# Shaping an antibody against a bacterial monooxygenase

The target is a bacterial antibiotic biosynthesis monooxygenase, and the binder is an antibody Fv with a heavy chain (HC) and a light chain (LC). All structures and binding effects here come from a prediction model, not from measurement.

Target sequence: MTRQHHHVTLTPQPDKIDEARELIMQCEERVSARRKENGPRSWFASFDPDRKQFHIEALFDNDAAVAFHQNNIKDIVGAFGTMMAARPETVIRHVICAAQPPSN

Starting design: VH: QVQLQQWGAGLLKPSETLSLTCGVYGESISKRHSSWVRQPPGKRLEWIGEILNSGRPNYHPSLKSRVTISLDMSKNQFSLNLTSVTAADTAVYFCARDTPKNWSTLDPWGQGTLVTVSS VL: DIQMTQSPSFVSASVGDRVTITCRASQGGSYNSAWYQQKPGKAPKLVIYALDDLHSGVPSRFSGSGSGTEFTLTISSLQPEDFATYYCQHSNSNPSFGQGTKLEIK

Predicted structure:
Amino acid sequence: MTRQHHHVTLTPQPDKIDEARELIMQCEERVSARRKENGPRSWFASFDPDRKQFHIEALFDNDAAVAFHQNNIKDIVGAFGTMMAARPETVIRHVICAAQPPSN
Amino acid sequence: QVQLQQWGAGLLKPSETLSLTCGVYGESISKRHSSWVRQPPGKRLEWIGEILNSGRPNYHPSLKSRVTISLDMSKNQFSLNLTSVTAADTAVYFCARDTPKNWSTLDPWGQGTLVTVSS
Amino acid sequence: DIQMTQSPSFVSASVGDRVTITCRASQGGSYNSAWYQQKPGKAPKLVIYALDDLHSGVPSRFSGSGSGTEFTLTISSLQPEDFATYYCQHSNSNPSFGQGTKLEIK
């Protein structure tokens, strides 16, 4: 079973960038709160100031982790709809390798 | 209760411009995004494009060169123009609005307009 | 564009049967999925959105499920009014629809 890398691109309307950032931070809070149950192995978000786009990168061990995550943030994802200037884009890739820091 | 009614000419000759209008009743057009979808006879639904409540349009790449979607805030209406039609553009055309909770889904829909492009 | 592969294309079933329709998207998350019911000469009606949320007014015999790029619509006990064509939808940059499943009651 191959680990998955999900890359989500979000393009907010110009006057909605701060609101979109806040919702993305709420997604991070949800992921962190339930990290021991299931969901992504890693999850982070970044902002491209030139393109005015957010990028969310997540690693999942399997489809069950993906399904858990999607259900966990479903209502927050729904709230993005009126804030975006383009439909969200998700690209799914299969992980071939990853370097991680040593465990403590 | 939000309702959509659509109108426009349903019979066109090749090279003419398809022009349809959708009236929004029961809420302001500025509240949600609006879309046009078509269905060729016996075939699947095809998303044509949308206009955001800000007035920004997004079009399917295969139609982008021929399509214009416009918003008229004062009439609470949005419209579709598709230029240089051919027989391949024969379809039932629907207007629709995004649901308040989910941009990717459409509810409600207009009644549909059969547009036939003759030879 | 996201490629949508819907199966089966056609179902002949009896009242009371359990029917499952499957849709596969070439990529994208399952939360971007929806199911529509369309009767001849009518506009589509939303049934399921956000993978498994039941649209207002839709009977509870309809349910959605799935993960990754595969989504299913299930009708737990088929009724005569469920005779229609069903389309899946996935939205990843541009909305894409499956080719449809025609459900005939026998």
């Amino acid at each position: 079973m191959t680990r998955q890398h999900h890359h989500v691109t979000l393009t907010p309307q110009p006057d909605k960038i701060d609101e979109a950032r806040e919702l993305i931070m709420q997604c991070e809070e949800r992921v962190s709160a339930r990290r021991k149950e299931n969901g992504p192995r890693s999850w982070f978000a970044s902002f491209d100031p030139d393109r005015k786009q957010f990028h969310i990168e997540a690693l999942f061990d399997n489809d069950a982790a993906v399904a858990f995550h999607q259900n966990n943030i479903k209502d927050i994802v729904g709230a993005f709809g009126t804030m975006m200037a383009a439909r969200p884009e998700t690209v799914i890739r299969h992980v071939i390798c990853a370097a991680q820091p040593p465990s403590n | 209760q939000v309702q959509l009614q659509q109108w426009g000419a349903g019979l066109l000759k090749p090279s003419e411009t398809l022009s349809l209008t959708c009236g929004v009743y029961g809420e302001s057009i500025s509240k949600r995004h609006s879309s046009w979808v078509r269905q060729p006879p016996g075939k699947r639904l095809e998303w044509i494009g949308e206009i955001l409540n800000s007035g920004r349009p997004n079009y399917h790449p295969s139609l982008k060169s021929r399509v214009t979607i416009s918003l008229d805030m004062s009439k609470n209406q949005f419209s579709l123009n598709l230029t240089s039609v051919t027989a391949a553009d024969t379809a039932v055309y629907f207007c629709a609005r995004d649901t308040p909770k989910n941009w990717s889904t459409l509810d409600p829909w207009g009644q549909g307009t059969l547009v036939t492009v003759s030879s | 564009d996201i490629q949508m592969t819907q199966s089966p294309s056609f179902v002949s079933a009896s009242v009371g049967d359990r029917v499952t329709i499957t849709c596969r998207a070439s990529q994208g998350g399952s939360y971007n999925s929806a199911w529509y019911q369309q009767k001849p000469g009518k506009a589509p009606k939303l049934v399921i959105y956000a993978l498994d949320d039941l649209h207002s007014g839709v009977p509870s015999r309809f349910s959605g499920s799935g993960s990754g790029t595969e989504f299913t619509l299930t009708i737990s006990s088929l009724q005569p009014e469920d005779f229609a064509t069903y389309y899946c939808q996935h939205s990843n940059s541009n909305p894409s629809f499956g080719q449809g499943t025609k459900l005939e009651i026998k």

Residues are numbered sequentially along each chain, without an antibody numbering scheme.

The starting antibody sits across a target helix and the loop and strand that follow it. HC W103 lies against target G81, M84, A86 and R87, while HC E50 and D98 form salt bridges with that arginine. On the helix, LC Y31 meets target Q70, and LC D52 and D53 pair with target K74. LC N92 and S93 follow the target backbone from P88 to T90. This design is our first lead.

## HC S30I and LC P95I

What do isoleucines in CDR-H1 and CDR-L3 do? Together they are predicted to improve binding, and the mutant becomes the current lead.

HC position 30 has no lasting target contact either way, and LC I95 rests against target R87 as the proline did. HC R56 gains a hydrogen bond to the target A85 backbone, while R87 loses its salt bridge with HC D98 and its hydrogen bond with the HC W103 backbone. These contacts don't explain the gain, and neither substitution can be credited alone.

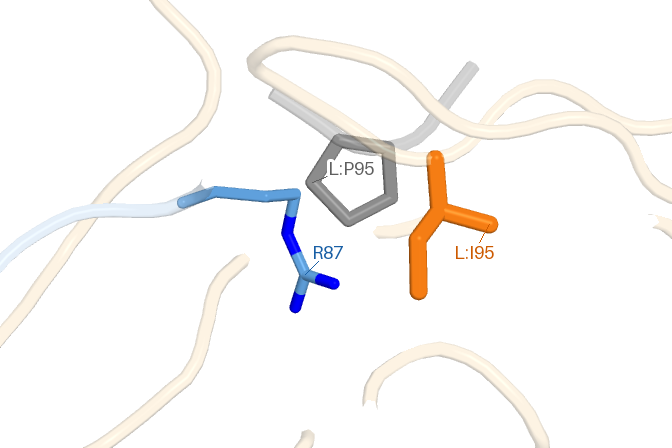
LC P95I beside target R87, with the old side chain gray, the new one orange and target residues blue. Dashes in these pictures mark polar contacts in a single prediction; the text follows the consensus of the predictions, so the two can differ.

## HC S104F

How does an aromatic ring fare in CDR-H3? S104F outperforms the current lead in silico and is carried forward.

The serine hydrogen-bonded to target R87. Phenylalanine instead lies against target V77 and P88, and the backbone of neighboring HC W103 regains its bond to R87. Covering the nonpolar valine and proline probably repays the loss of the hydroxyl.

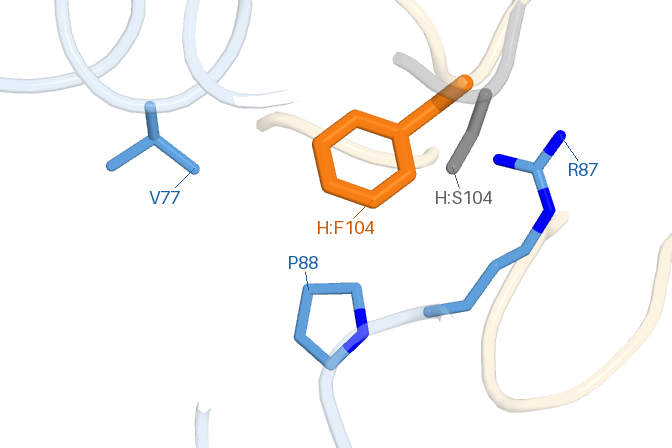
HC S104F with target V77, R87 and P88.

## LC Y31I

Can isoleucine stand in for this CDR-L1 tyrosine? The substitution is predicted to diminish binding, so tyrosine stays.

In the current lead, the ring spans target Q70, K74 and V77. Isoleucine keeps Q70 and K74 and hydrogen-bonds to Q70 through its backbone, but misses V77. It seems too short to cover this stretch of helix.

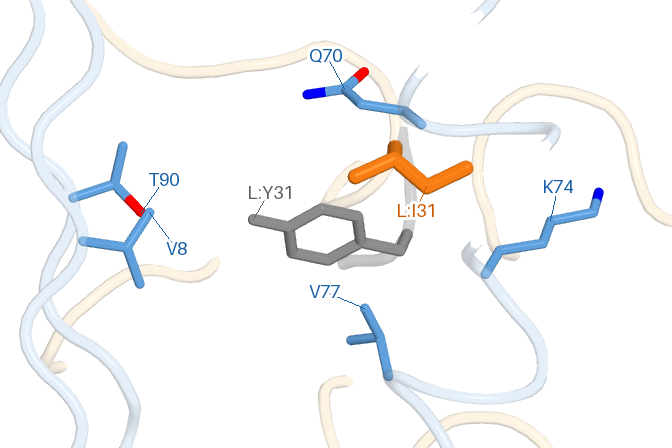
LC Y31I with target Q70, K74, V77 and nearby residues.

## HC L52N

What if a CDR-H2 leucine turns polar? L52N is predicted to boost binding and joins the current lead.

Leucine sat against target A85, whereas asparagine only grazes target Q13, M84 and A85. The new contacts appear elsewhere: HC W103 meets target A86, and LC Q27 bonds to the target T90 backbone and touches I92. The benefit may be indirect, with a less bulky residue letting the antibody settle differently.

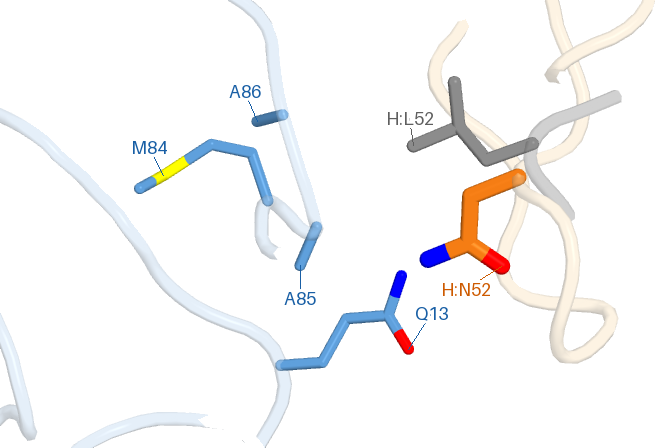
HC L52N with target Q13, M84, A85 and A86.

## HC N102S

Does trimming a CDR-H3 asparagine to serine matter? The mutant underperforms in silico by a wide margin and is dropped.

Both residues merely brush target G78. Elsewhere, HC H33 leaves target G81 to bond with the M84 backbone, HC N52 bonds to the target A85 backbone, and HC R56 stops leaning on A85. The asparagine may help shape CDR-H3, though its own contacts don't account for so large a loss.

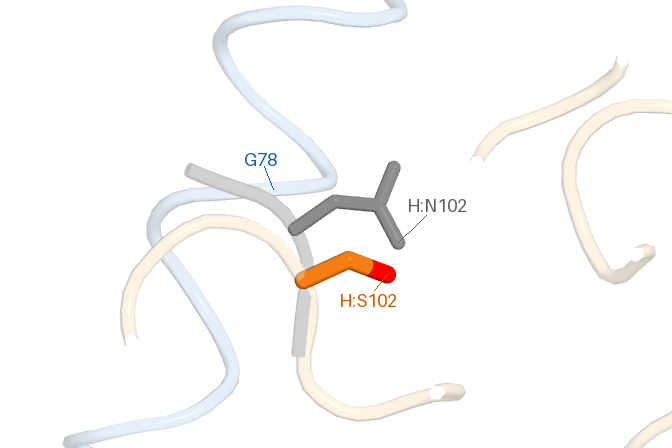
HC N102S beside target G78.

## LC S93G

What happens when this CDR-L3 serine loses its side chain? Predicted binding is essentially unchanged, and the current lead stands.

Serine and glycine make the same backbone-to-backbone hydrogen bond with target P88. That bond needs no side chain, which likely explains the tolerance.

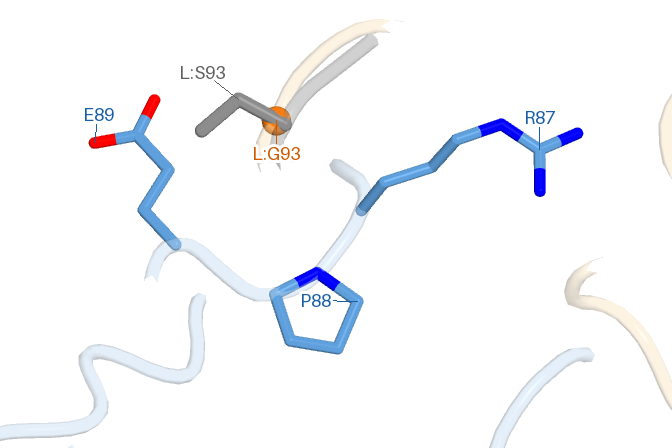
LC S93G with target R87, P88 and E89.

## HC E50S

Can serine replace glutamate in CDR-H2? E50S is predicted to impair binding severely, so it is set aside.

Glutamate lies against target R87 and forms a salt bridge with it. Serine still offers a hydrogen bond, but it is short and neutral. The arginine appears to need the reach and negative charge of the carboxylate.

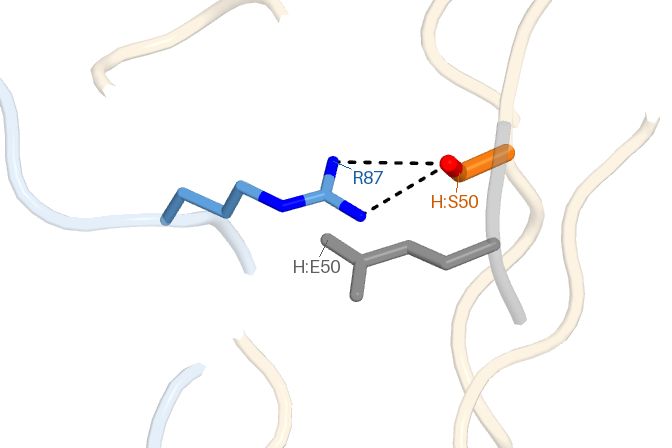
HC E50S beside target R87.

## HC K31V and LC Y31N

What comes of changing position 31 in both chains? The pair falls far behind the current lead in silico, and neither is kept.

HC valine loses the lysine's faint contact with target T82. LC asparagine retains target Q70 and K74 and bonds to the Q70 backbone but, like isoleucine, misses V77. HC H33 also loses its packing with target G81, and HC W103 its backbone bond with target G78. Uncovering V77 may contribute, but the two effects can't be separated.

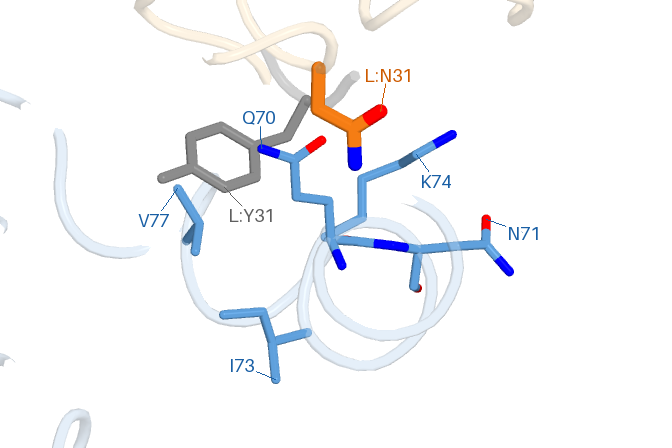
LC Y31N with target Q70, K74, V77 and their helix neighbors.

## HC S35D

What does an extra acid in CDR-H1 bring? S35D performs about the same in silico and is not adopted.

Serine only skimmed target R87. Aspartate forms a salt bridge with it, but the bridge from HC D98 disappears. The arginine seems to exchange partners for no net gain.

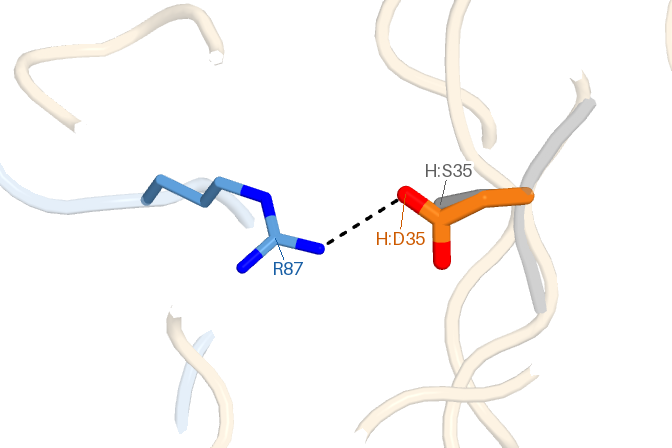
HC S35D beside target R87.

## HC N58L and F104M

How do leucine in CDR-H2 and methionine in CDR-H3 fare together? They are predicted to diminish binding sharply, leaving the current lead in place.

Position 58 stays in marginal contact with target A86 and R87. Methionine keeps target P88 but loses V77, and contacts from HC H33, R56 and W103 to target G81, A85 and G78, respectively, also fall away. A flexible chain may fill this spot less well than a ring, though N58L could share the blame.

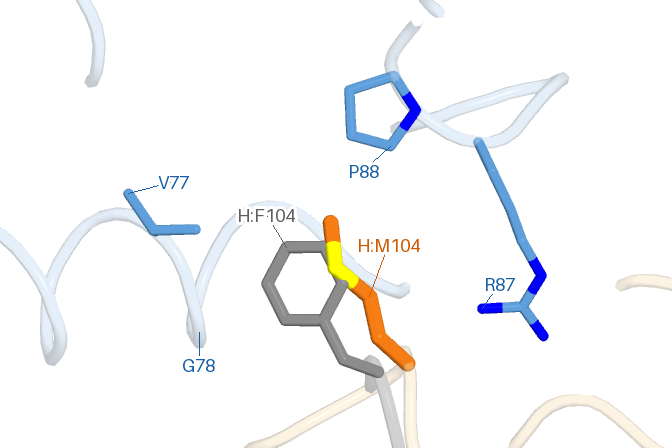
HC F104M with target V77, G78, R87 and P88.

## LC Y31W

How does a larger ring do in CDR-L1? Y31W underperforms the current lead in silico and is discarded.

Tryptophan retains target Q70 and V77 but gives up K74. LC Q27 also loses target I92, and the LC S30 backbone loses its bond to Q70. Of the residues tried here, only tyrosine spans Q70, K74 and V77, suggesting that fit matters more than bulk.

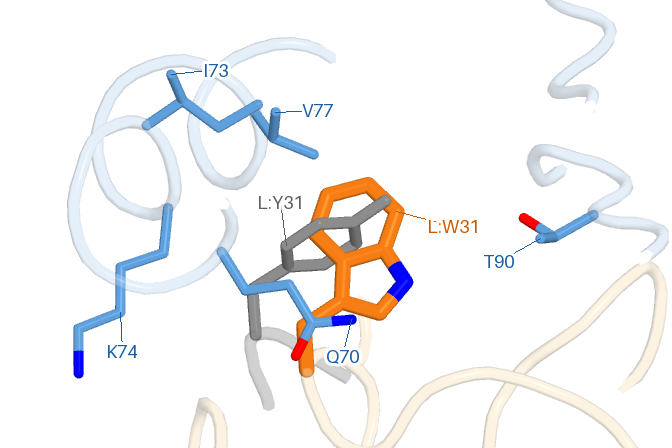
LC Y31W with target Q70, K74, V77 and nearby residues.

## LC Q27V and S30L

What if CDR-L1 becomes more hydrophobic? This pair is predicted to impair binding and is not carried forward.

Glutamine bonded to the target T90 backbone and lay against I92, both of which valine hardly reaches. Leucine touches target A67 and Q70 and keeps the backbone bond to Q70, but lacks the serine's side-chain bond. Lost hydrogen bonding at either position could explain the decline.

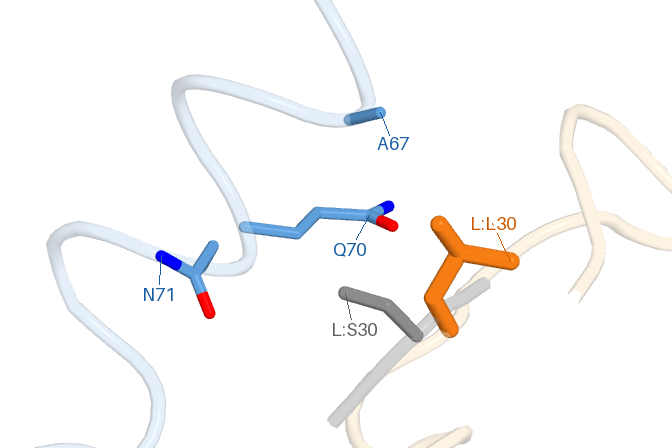
LC S30L with target A67, Q70 and N71.

## LC S91G and S93D

Can CDR-L3 take a glycine and an aspartate? The mutant underperforms heavily in silico, so both serines remain.

Glycine loses a slight contact with target R87, and aspartate loses the backbone bond to target P88. HC N52 gains a bond to target A85, but the HC D98 salt bridge, HC W103's contact with target A86 and an LC S30 bond to target Q70 all go. Since glycine at 93 preserved the P88 bond, the loop may be displaced here, whether by added flexibility at 91 or by an acid near target E89.

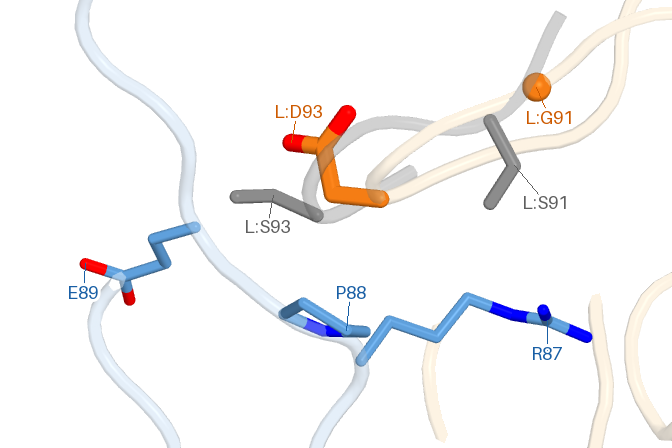
LC S93D and S91G with target R87, P88 and E89.

## HC N53Y

What does tyrosine do at this CDR-H2 position? Predicted binding holds level, and the current lead keeps its asparagine.

The ring replaces a hydrogen bond to target Q13 with packing against the same residue. HC H33 loses its packing with target G81 and bonds to the M84 backbone. These trades appear roughly even.

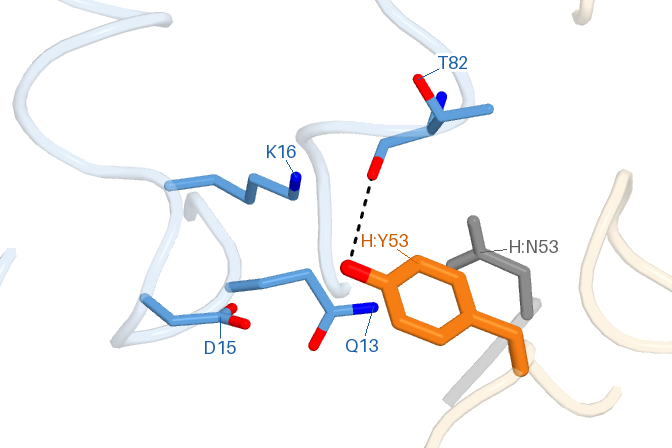
HC N53Y with target Q13, D15, K16 and T82.

## LC G29R and S30V

How do arginine and valine suit CDR-L1? Together they are predicted to impair binding greatly and are dropped.

The glycine grazed target Q70, while arginine reaches target T90. Valine loses the serine's hydrogen bonds to Q70, and LC Q27 lets go of target T90 and I92. Replacing a flexible glycine or adding a branched residue may distort the loop.

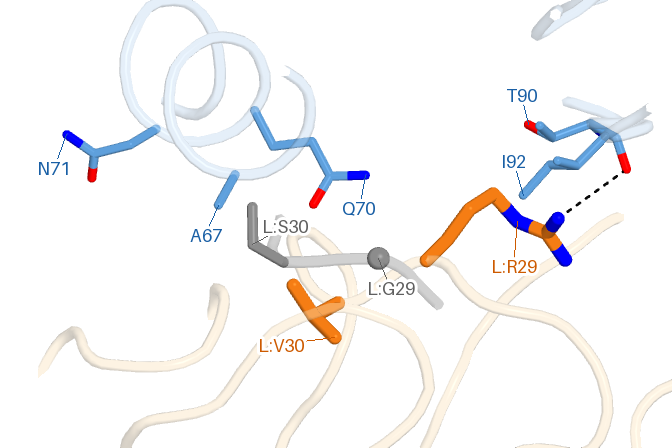
LC G29R and S30V with target Q70, T90, I92 and nearby residues.

## HC R56K

Does the choice of basic residue in CDR-H2 matter? R56K roughly matches the current lead in silico and is not taken up.

Arginine rests against target A85, which lysine only brushes, and HC H33 loses its packing with target G81. Neither contact seems decisive alone.

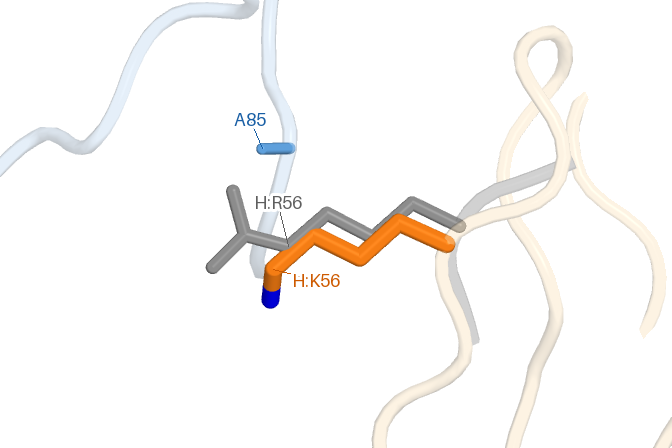
HC R56K beside target A85.

## HC D98K and LC Q27Y

What follows from a charge reversal in CDR-H3 plus a tyrosine in CDR-L1? The mutant underperforms drastically in silico, and the current lead stays.

The aspartate paired with target R87, and the glutamine engaged target T90 and I92. The model cannot place this mutant reliably, so its contacts are unknown. Repulsion between lysine and R87 is plausible, but the tyrosine may also contribute.

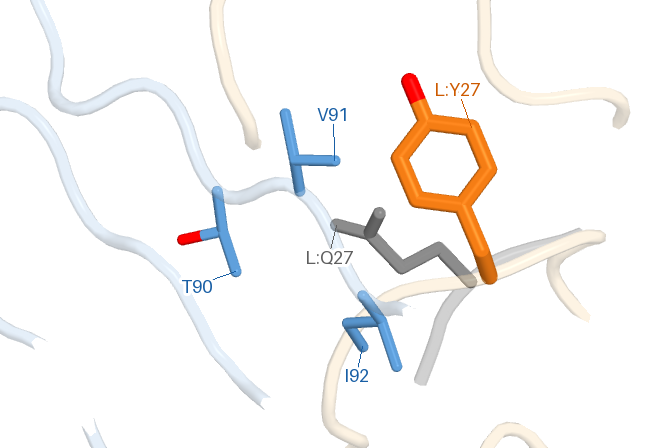
LC Q27Y, laid onto the earlier design's pose, with target T90, V91 and I92.

## The final design

The best design carries HC S30I, L52N and S104F with LC P95I. It far outperforms the starting antibody in silico, with moderate confidence in the predicted interface.

Final sequence: VH: QVQLQQWGAGLLKPSETLSLTCGVYGESIIKRHSSWVRQPPGKRLEWIGEINNSGRPNYHPSLKSRVTISLDMSKNQFSLNLTSVTAADTAVYFCARDTPKNWFTLDPWGQGTLVTVSS VL: DIQMTQSPSFVSASVGDRVTITCRASQGGSYNSAWYQQKPGKAPKLVIYALDDLHSGVPSRFSGSGSGTEFTLTISSLQPEDFATYYCQHSNSNISFGQGTKLEIK

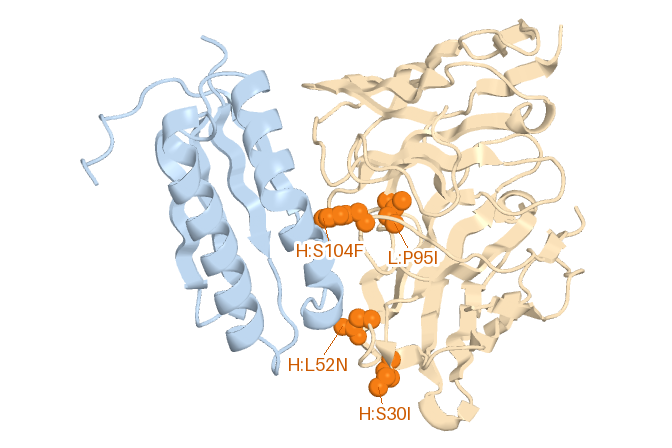
The final complex, with the target pale blue, the binder pale orange and side chains that differ from the start as orange spheres.

## What this target wants

The predictions favor acidic partners for target R87, most clearly glutamate at HC 50, alongside HC D98. Another acid at HC 35 brings no predicted gain. LC D52 and D53 similarly meet target K74, though neither was varied.

Aromatic rings are favored over the target helix and loop: phenylalanine at HC 104 for V77 and P88, and tyrosine at LC 31 for Q70, K74 and V77. HC W103, also never varied, covers much of the target from G78 to P88.

Around that core, the predictions prefer asparagine at HC 52 and 102, and support keeping the hydrogen bonds of LC Q27 and S30 and the backbone bond from LC 93 to target P88. They argue against removing or reversing the negative charge near R87, resizing LC Y31, or crowding CDR-L1 with hydrophobic or bulky residues, although several of those warnings rest on paired substitutions.